# A nanobody against a helical face of a PCRF domain-containing protein

The site on this PCRF domain-containing protein from Parasphingopyxis poses a mixed chemical problem. Its helices place leucines and isoleucines beside aspartates and lysines, so a binder has to cover nonpolar surface without stranding neighboring charges. All structures and outcomes here are computed predictions, and none has been measured.

Target: MEDERLARAIARIEQAVAKLAEIGPLAAPPGTPADDTARKAEFESLEKAHQDALDDRERTIAKLRADIADISALKDQEIARLQKELQAAPNTGVLTVPEAEHHALQQKYDQLRSTAESTLNGLDGIIGKVERAKNG

Starting nanobody: EVQLLESGGGLVQPGGSLRLSCAASGRTFIFYVMAWFRQAPGKERELVSEIRPAGRTNYADSVKGRFTISRDNSKNTLYLQMNSLKPEDTAVYYCNAGELLDLYTPGYWGQGTLVTVSS

In silico complex, binder last:
Amino acid sequence: MEDERLARAIARIEQAVAKLAEIGPLAAPPGTPADDTARKAEFESLEKAHQDALDDRERTIAKLRADIADISALKDQEIARLQKELQAAPNTGVLTVPEAEHHALQQKYDQLRSTAESTLNGLDGIIGKVERAKNG
Amino acid sequence: EVQLLESGGGLVQPGGSLRLSCAASGRTFIFYVMAWFRQAPGKERELVSEIRPAGRTNYADSVKGRFTISRDNSKNTLYLQMNSLKPEDTAVYYCNAGELLDLYTPGYWGQGTLVTVSS
């Protein structure tokens, strides 16, 4: 369920960046001098949309990295807590976190790490295609 | 889905203290980045402080050293201890919750609690 939300969010980001990759280079079409103002306004609008998409990509990558760090730290904190409890007294071997919750956190961490790496590679590839098209 | 309810706002003199609380509903409170925002009259809402699931905190420069954010995951409650209050801290304070791995939802907001700092 949480994995499905992550997968949908990542796919939406990939779709948005792919759509921007279809814009192509911002070379000015040939035109008369009387049309230069309208043509300039059109190119500035397309450039702003491109920059907004790159900014969205940067924010998304930053959020994924921060969230991965939090999930990793939560996993480490839980392992340390369980180790301390196992050492505290011989007659208290009962863990305070249900096994299912610990297992689910580990699985979520592994899935997030794999999915985030694949998504970052995909976004970098799409942005590279857009930048090459822009520069010719 | 998360519902957030702020409390603890009120009128206080400069130099005074208040403690804000935000009660959150939900089974997975520990997976949320919790934050306080404030909005003074005529101004844009600004981040005051956040506390991340693993415990790292961040503060706006204007409140650093005076405000302390904390969370109690067993009670699903977020706190903001506000000390050395100044008239410029007057604002409606909002609780915000952003779920880990939620890339497109703007998060959940409370209704706000008014803090007035005036002599």

Numbering is sequential along each chain, without an antibody scheme. Each mutant is made from and compared with the baseline, the best design so far.

## 1. Ile30 to Ser, Phe31 to Trp, Asp102 to Asn

This mutant is predicted to be a stronger binder than the starting design. In CDR1, Phe31 rests on target Leu74 and Leu105, while the larger Trp also reaches Lys108, Tyr109 and Leu112. Residue 30 only grazes target Leu74 either way. In CDR3, Asn102 sheds a negative charge and trades a faint contact with target Lys63 for packing on Thr115.

The pose shifts. Binder Arg27, Thr28 and Leu101 pick up target Ala104, Lys108 and Ala116 respectively, while binder Ala54 loses its backbone hydrogen bonds and Leu100 leaves target Asp70. The broader ring plausibly helps, but no replacement is isolated. All three enter the baseline.

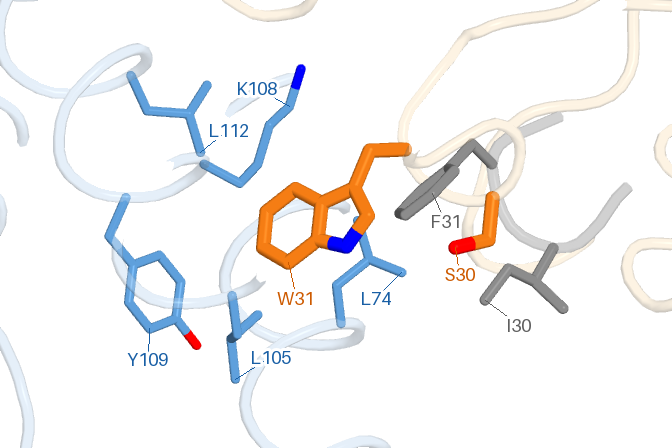
Phe31 to Trp and Ile30 to Ser near target Leu74, Leu105 and Tyr109, with old side chains gray, new ones orange and target residues blue. Only one of the repeated predictions is pictured each time, with dashes for its possible hydrogen bonds; the text follows the consensus of the predictions, so the two can differ.

## 2. Thr28 to Tyr, Leu100 to Tyr, Leu103 to Met

The predicted effect on binding is strongly unfavorable. In the baseline, Thr28 meets target Lys108, Leu100 lies against Asp67 and Ile71, and Leu103 against Thr60, Lys63, Leu64 and Thr119. The mutant has no reliable placement. The tyrosines may crowd the interface, though blame cannot be assigned.

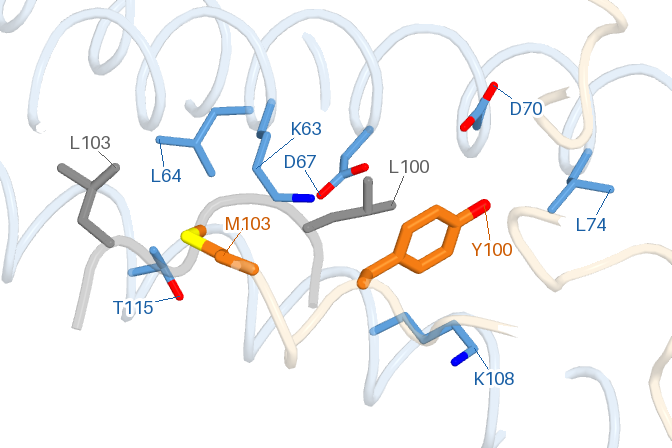
Leu100 to Tyr and Leu103 to Met near target Lys63, Leu64 and Asp67.

## 3. Leu103 to His

This mutant should bind far less avidly than the baseline. Of leucine's target partners, His103 keeps only Lys63. Binder Glu99 loses its backbone hydrogen bond to that lysine and Arg27 leaves target Ala104, although Leu100 regains target Asp70. A polar ring probably suits the surface around target Leu64 poorly.

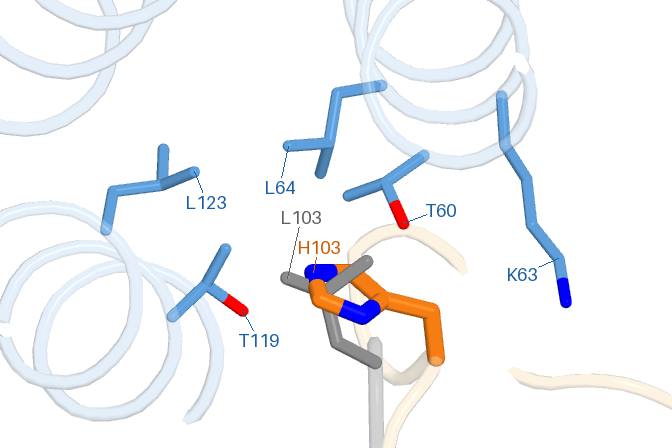
Leu103 to His near target Thr60, Lys63, Leu64 and Thr119.

## 4. Leu100 to His

Predicted binding moves sharply downward, and the complex cannot be modelled with confidence. This single replacement suggests that an aliphatic side chain covers target Ile71 better than a flat, polar ring, even with Asp67 alongside.

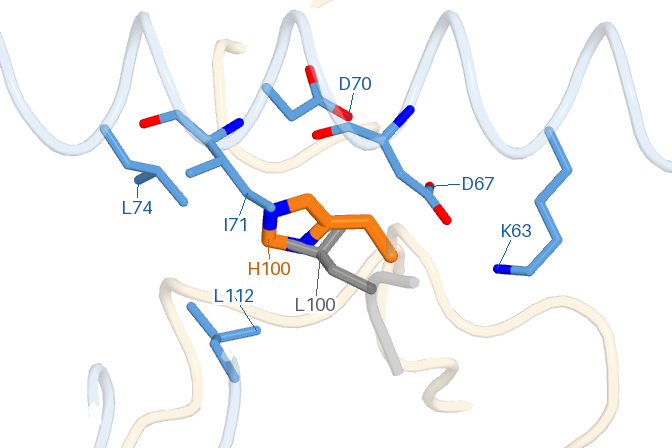
Leu100 to His, overlaid on the baseline pose, near target Asp67 and Ile71.

## 5. Trp31 to Tyr, Arg52 to Tyr, Leu101 to Glu

The predicted consequence for complex formation is a large loss, with no dependable pose. Tyr31 offers a smaller ring, and Tyr52 cannot form the salt bridges that Arg52, in CDR2, makes with target Asp67 and Asp70. Glu101 brings charge to where leucine covers target Ile71 and Ala116. Any of these could be costly.

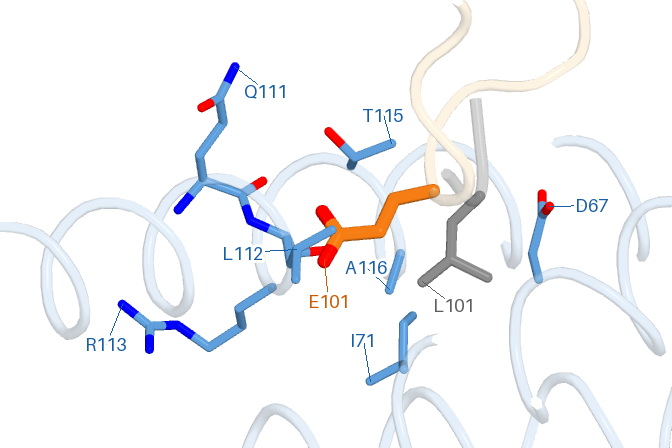
Leu101 to Glu, overlaid on the baseline pose, near target Asp67, Ile71 and Ala116.

## 6. Arg27 to His, Leu100 to Thr, Leu101 to Ala

This mutant is predicted to be a much weaker binder than the baseline, and its placement is uncertain. Shortening both leucines probably uncovers target Ile71, which they share. Replacing Arg27, which touches target Ala104, may also contribute.

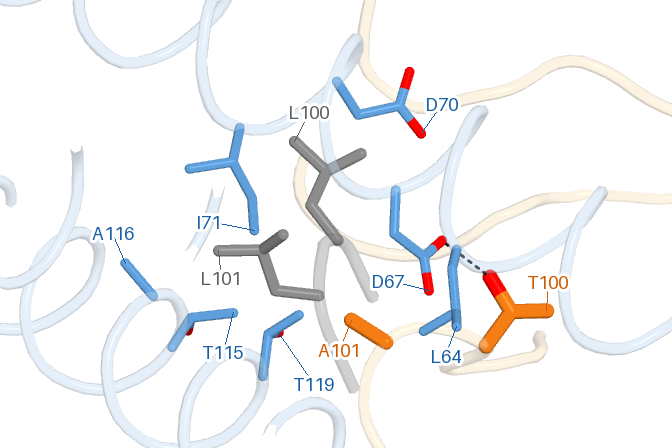
Leu101 to Ala and Leu100 to Thr near target Asp67, Ile71 and Ala116.

## 7. Arg52 to Ile

The computed effect on binding is very unfavorable, and no trustworthy complex emerges. Arginine lies along target Ala66 and Asp70 and pairs with both Asp67 and Asp70. Isoleucine has neither the reach nor the charge, which likely leaves those carboxylates uncompensated.

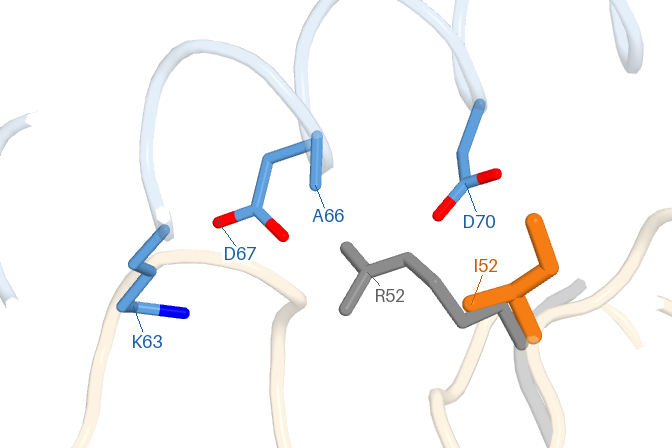
Arg52 to Ile, overlaid on the baseline pose, near target Ala66, Asp67 and Asp70.

## 8. Ser30 to Val

This mutant should bind about as avidly as the baseline. Both side chains merely brush target Leu74, so the added nonpolar surface apparently finds little to cover. Ser30 stays.

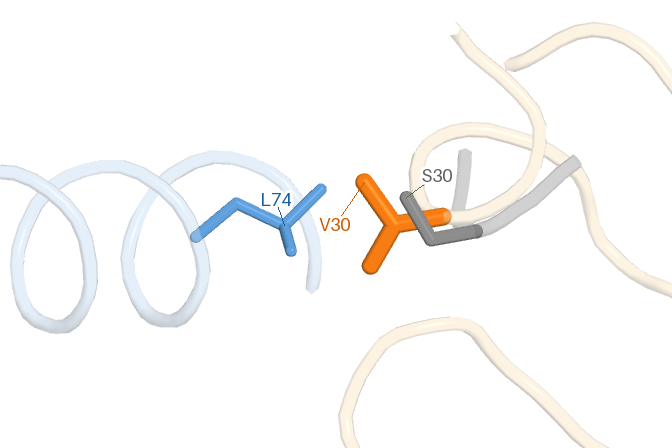
Ser30 to Val beside target Leu74.

## 9. Ser30 to Met, Leu101 to Ile, Leu103 to Glu

The direction of predicted binding is steeply downward, without a credible pose. Glu103 puts a carboxylate where leucine covers target Leu64, and Ile101 moves a branch closer to a backbone that hydrogen-bonds to target Asp67 and Thr119. Both are likelier causes than peripheral Met30, though none is isolated.

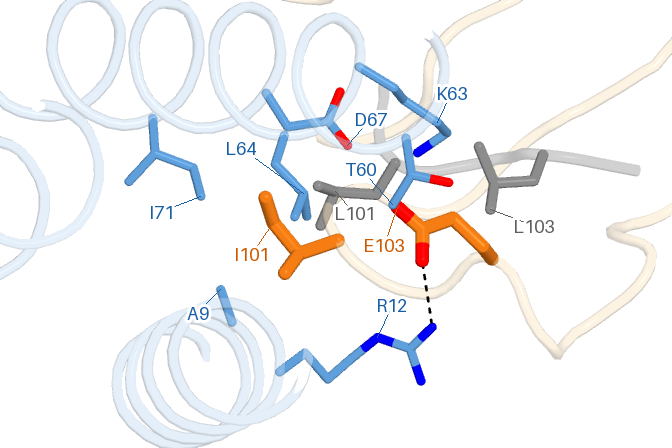
Leu101 to Ile and Leu103 to Glu near target Lys63, Leu64, Asp67 and Ile71.

## 10. Leu103 to Ile

For complex formation, the prediction is a gain. Ile103 keeps target Leu64 and Thr119 but gives up Thr60 and Lys63, while neighboring binder Tyr104 gains packing on target Ser118. The new branching may seat the loop better while preserving nonpolar character, though the contacts alone do not settle this. Ile103 joins the baseline.

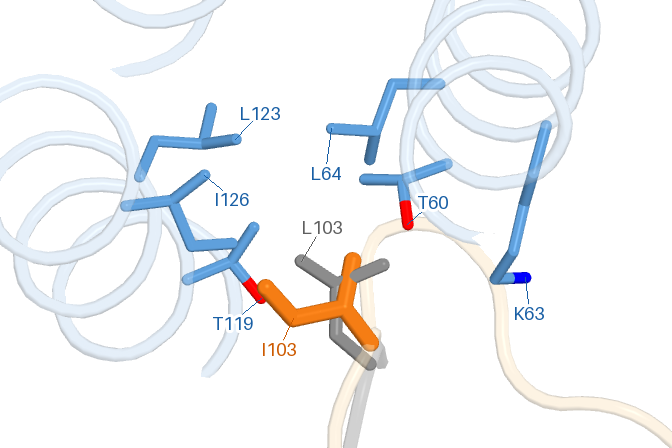
Leu103 to Ile near target Thr60, Lys63, Leu64 and Thr119.

## 11. Trp31 to Phe, Ile103 to Leu, Tyr104 to Gly

This mutant is modelled as a weaker binder than the baseline. Phe31 loses target Leu105. Gly104 makes no lasting contact, whereas tyrosine rests on target Ser118 and hydrogen-bonds to the backbone of Ser118 and Gly122.

Leu103 touches more of the target, including Leu123, and binder Ala54 and Leu101 add contacts with target Gln77 and Asp67 respectively. These evidently do not compensate. Leucine at 103 is already known to trail isoleucine in the predictions, so the cost of the aromatic replacements is unclear.

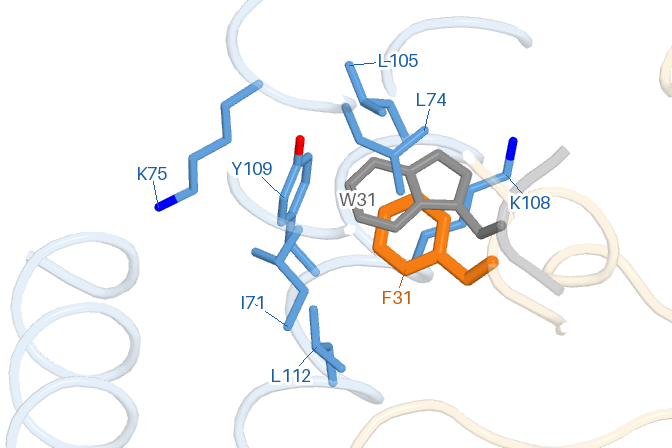
Trp31 to Phe near target Leu74, Leu105, Tyr109 and Leu112.

## 12. Arg27 to Asn, Ser30 to Arg, Leu101 to Tyr

The expected effect on binding is strongly unfavorable. Residue 27 only skims target Ala104 either way, and Arg30 gains a salt bridge to target Glu78. Tyr101 keeps leucine's contacts and adds packing on target Ile10, Ile13, Asp67 and Ile68. Binder Leu100 and Ile103 gain contacts too, while Tyr104 loses its packing on target Ser118. This broader interface does not explain the result, though the bulky ring may strain the fit.

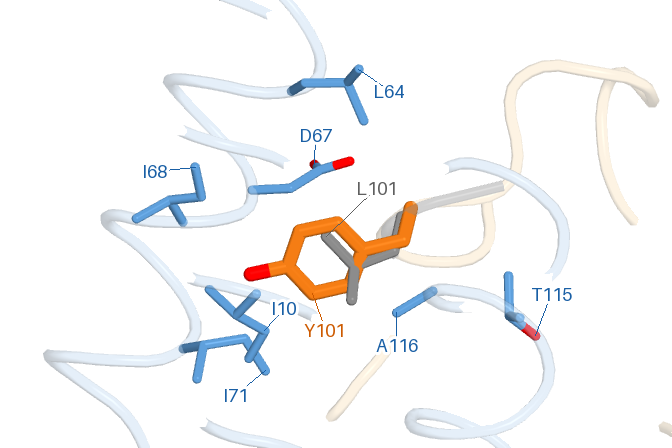
Leu101 to Tyr near target Ile10, Ile68, Ile71 and Ala116.

## 13. Arg52 to Glu, Leu101 to Arg, Ile103 to Val

This mutant should bind much less avidly than the baseline, and it finds no convincing pose. Glu52 would face the target's aspartates with like charge, Arg101 brings charge toward target Ile71, and Val103 offers less to target Leu64. Their effects cannot be separated.

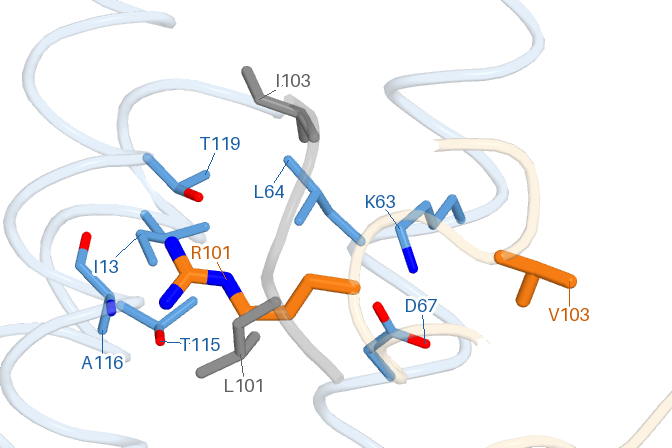
Leu101 to Arg and Ile103 to Val, overlaid on the baseline pose, near target Leu64, Asp67 and Ala116.

## 14. Trp31 to Val

Computed binding falls sharply, and the placement becomes unreliable. Valine is nonpolar but probably too small to span target Leu74, Leu105, Lys108, Tyr109 and Leu112 as tryptophan does.

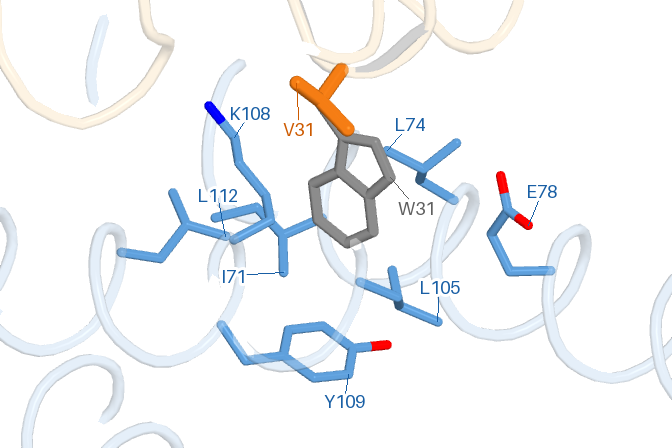
Trp31 to Val, overlaid on the baseline pose, near target Leu74, Leu105, Tyr109 and Leu112.

## 15. Arg52 to Ile

On the Ile103 baseline, this replacement again predicts a large loss in complex formation, with no well-defined pose. The improved CDR3 apparently cannot make up for the missing salt bridges to target Asp67 and Asp70.

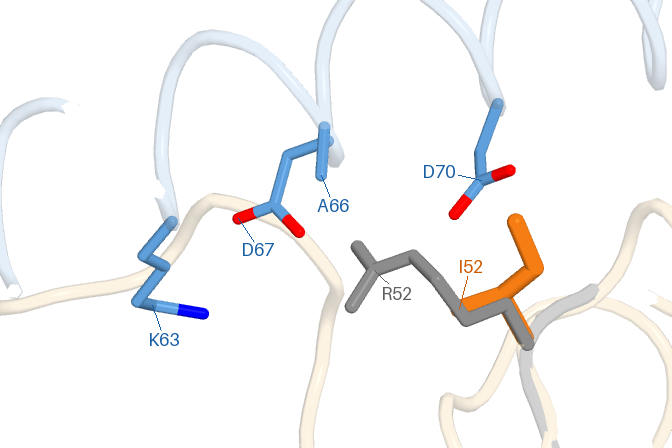
Arg52 to Ile, overlaid on the baseline pose, near target Asp67 and Asp70.

## What this target wants from a binder

The best design is mutant 10, carrying Ser30, Trp31, Asn102 and Ile103. It is predicted to bind far better than the starting nanobody, with moderate confidence in the interface.

Final sequence: EVQLLESGGGLVQPGGSLRLSCAASGRTFSWYVMAWFRQAPGKERELVSEIRPAGRTNYADSVKGRFTISRDNSKNTLYLQMNSLKPEDTAVYYCNAGELLNIYTPGYWGQGTLVTVSS

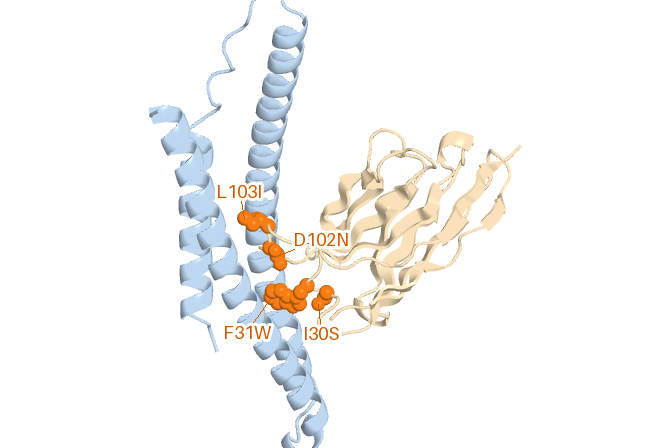
The final complex, with the target pale blue, the binder pale orange and side chains that differ from the start as orange spheres.

The predictions favor a broad aromatic at binder position 31, with Trp spanning target Leu74, Leu105 and Tyr109, and Arg at 52 to pair with target Asp67 and Asp70. In CDR3 they favor Leu100 and Leu101 over target Ile71, and Ile103 against target Leu64 and Thr119. Binder Tyr104 adds hydrogen bonds to the target's backbone. The evidence for 101 and 104 comes only from combined replacements, while position 30 accepts Ser or Val.

The predictions argue against shrinking position 31, removing the positive charge at 52, or putting polar or charged side chains on the aliphatic positions of CDR3. Extra contacts alone are a poor guide to which design they will favor.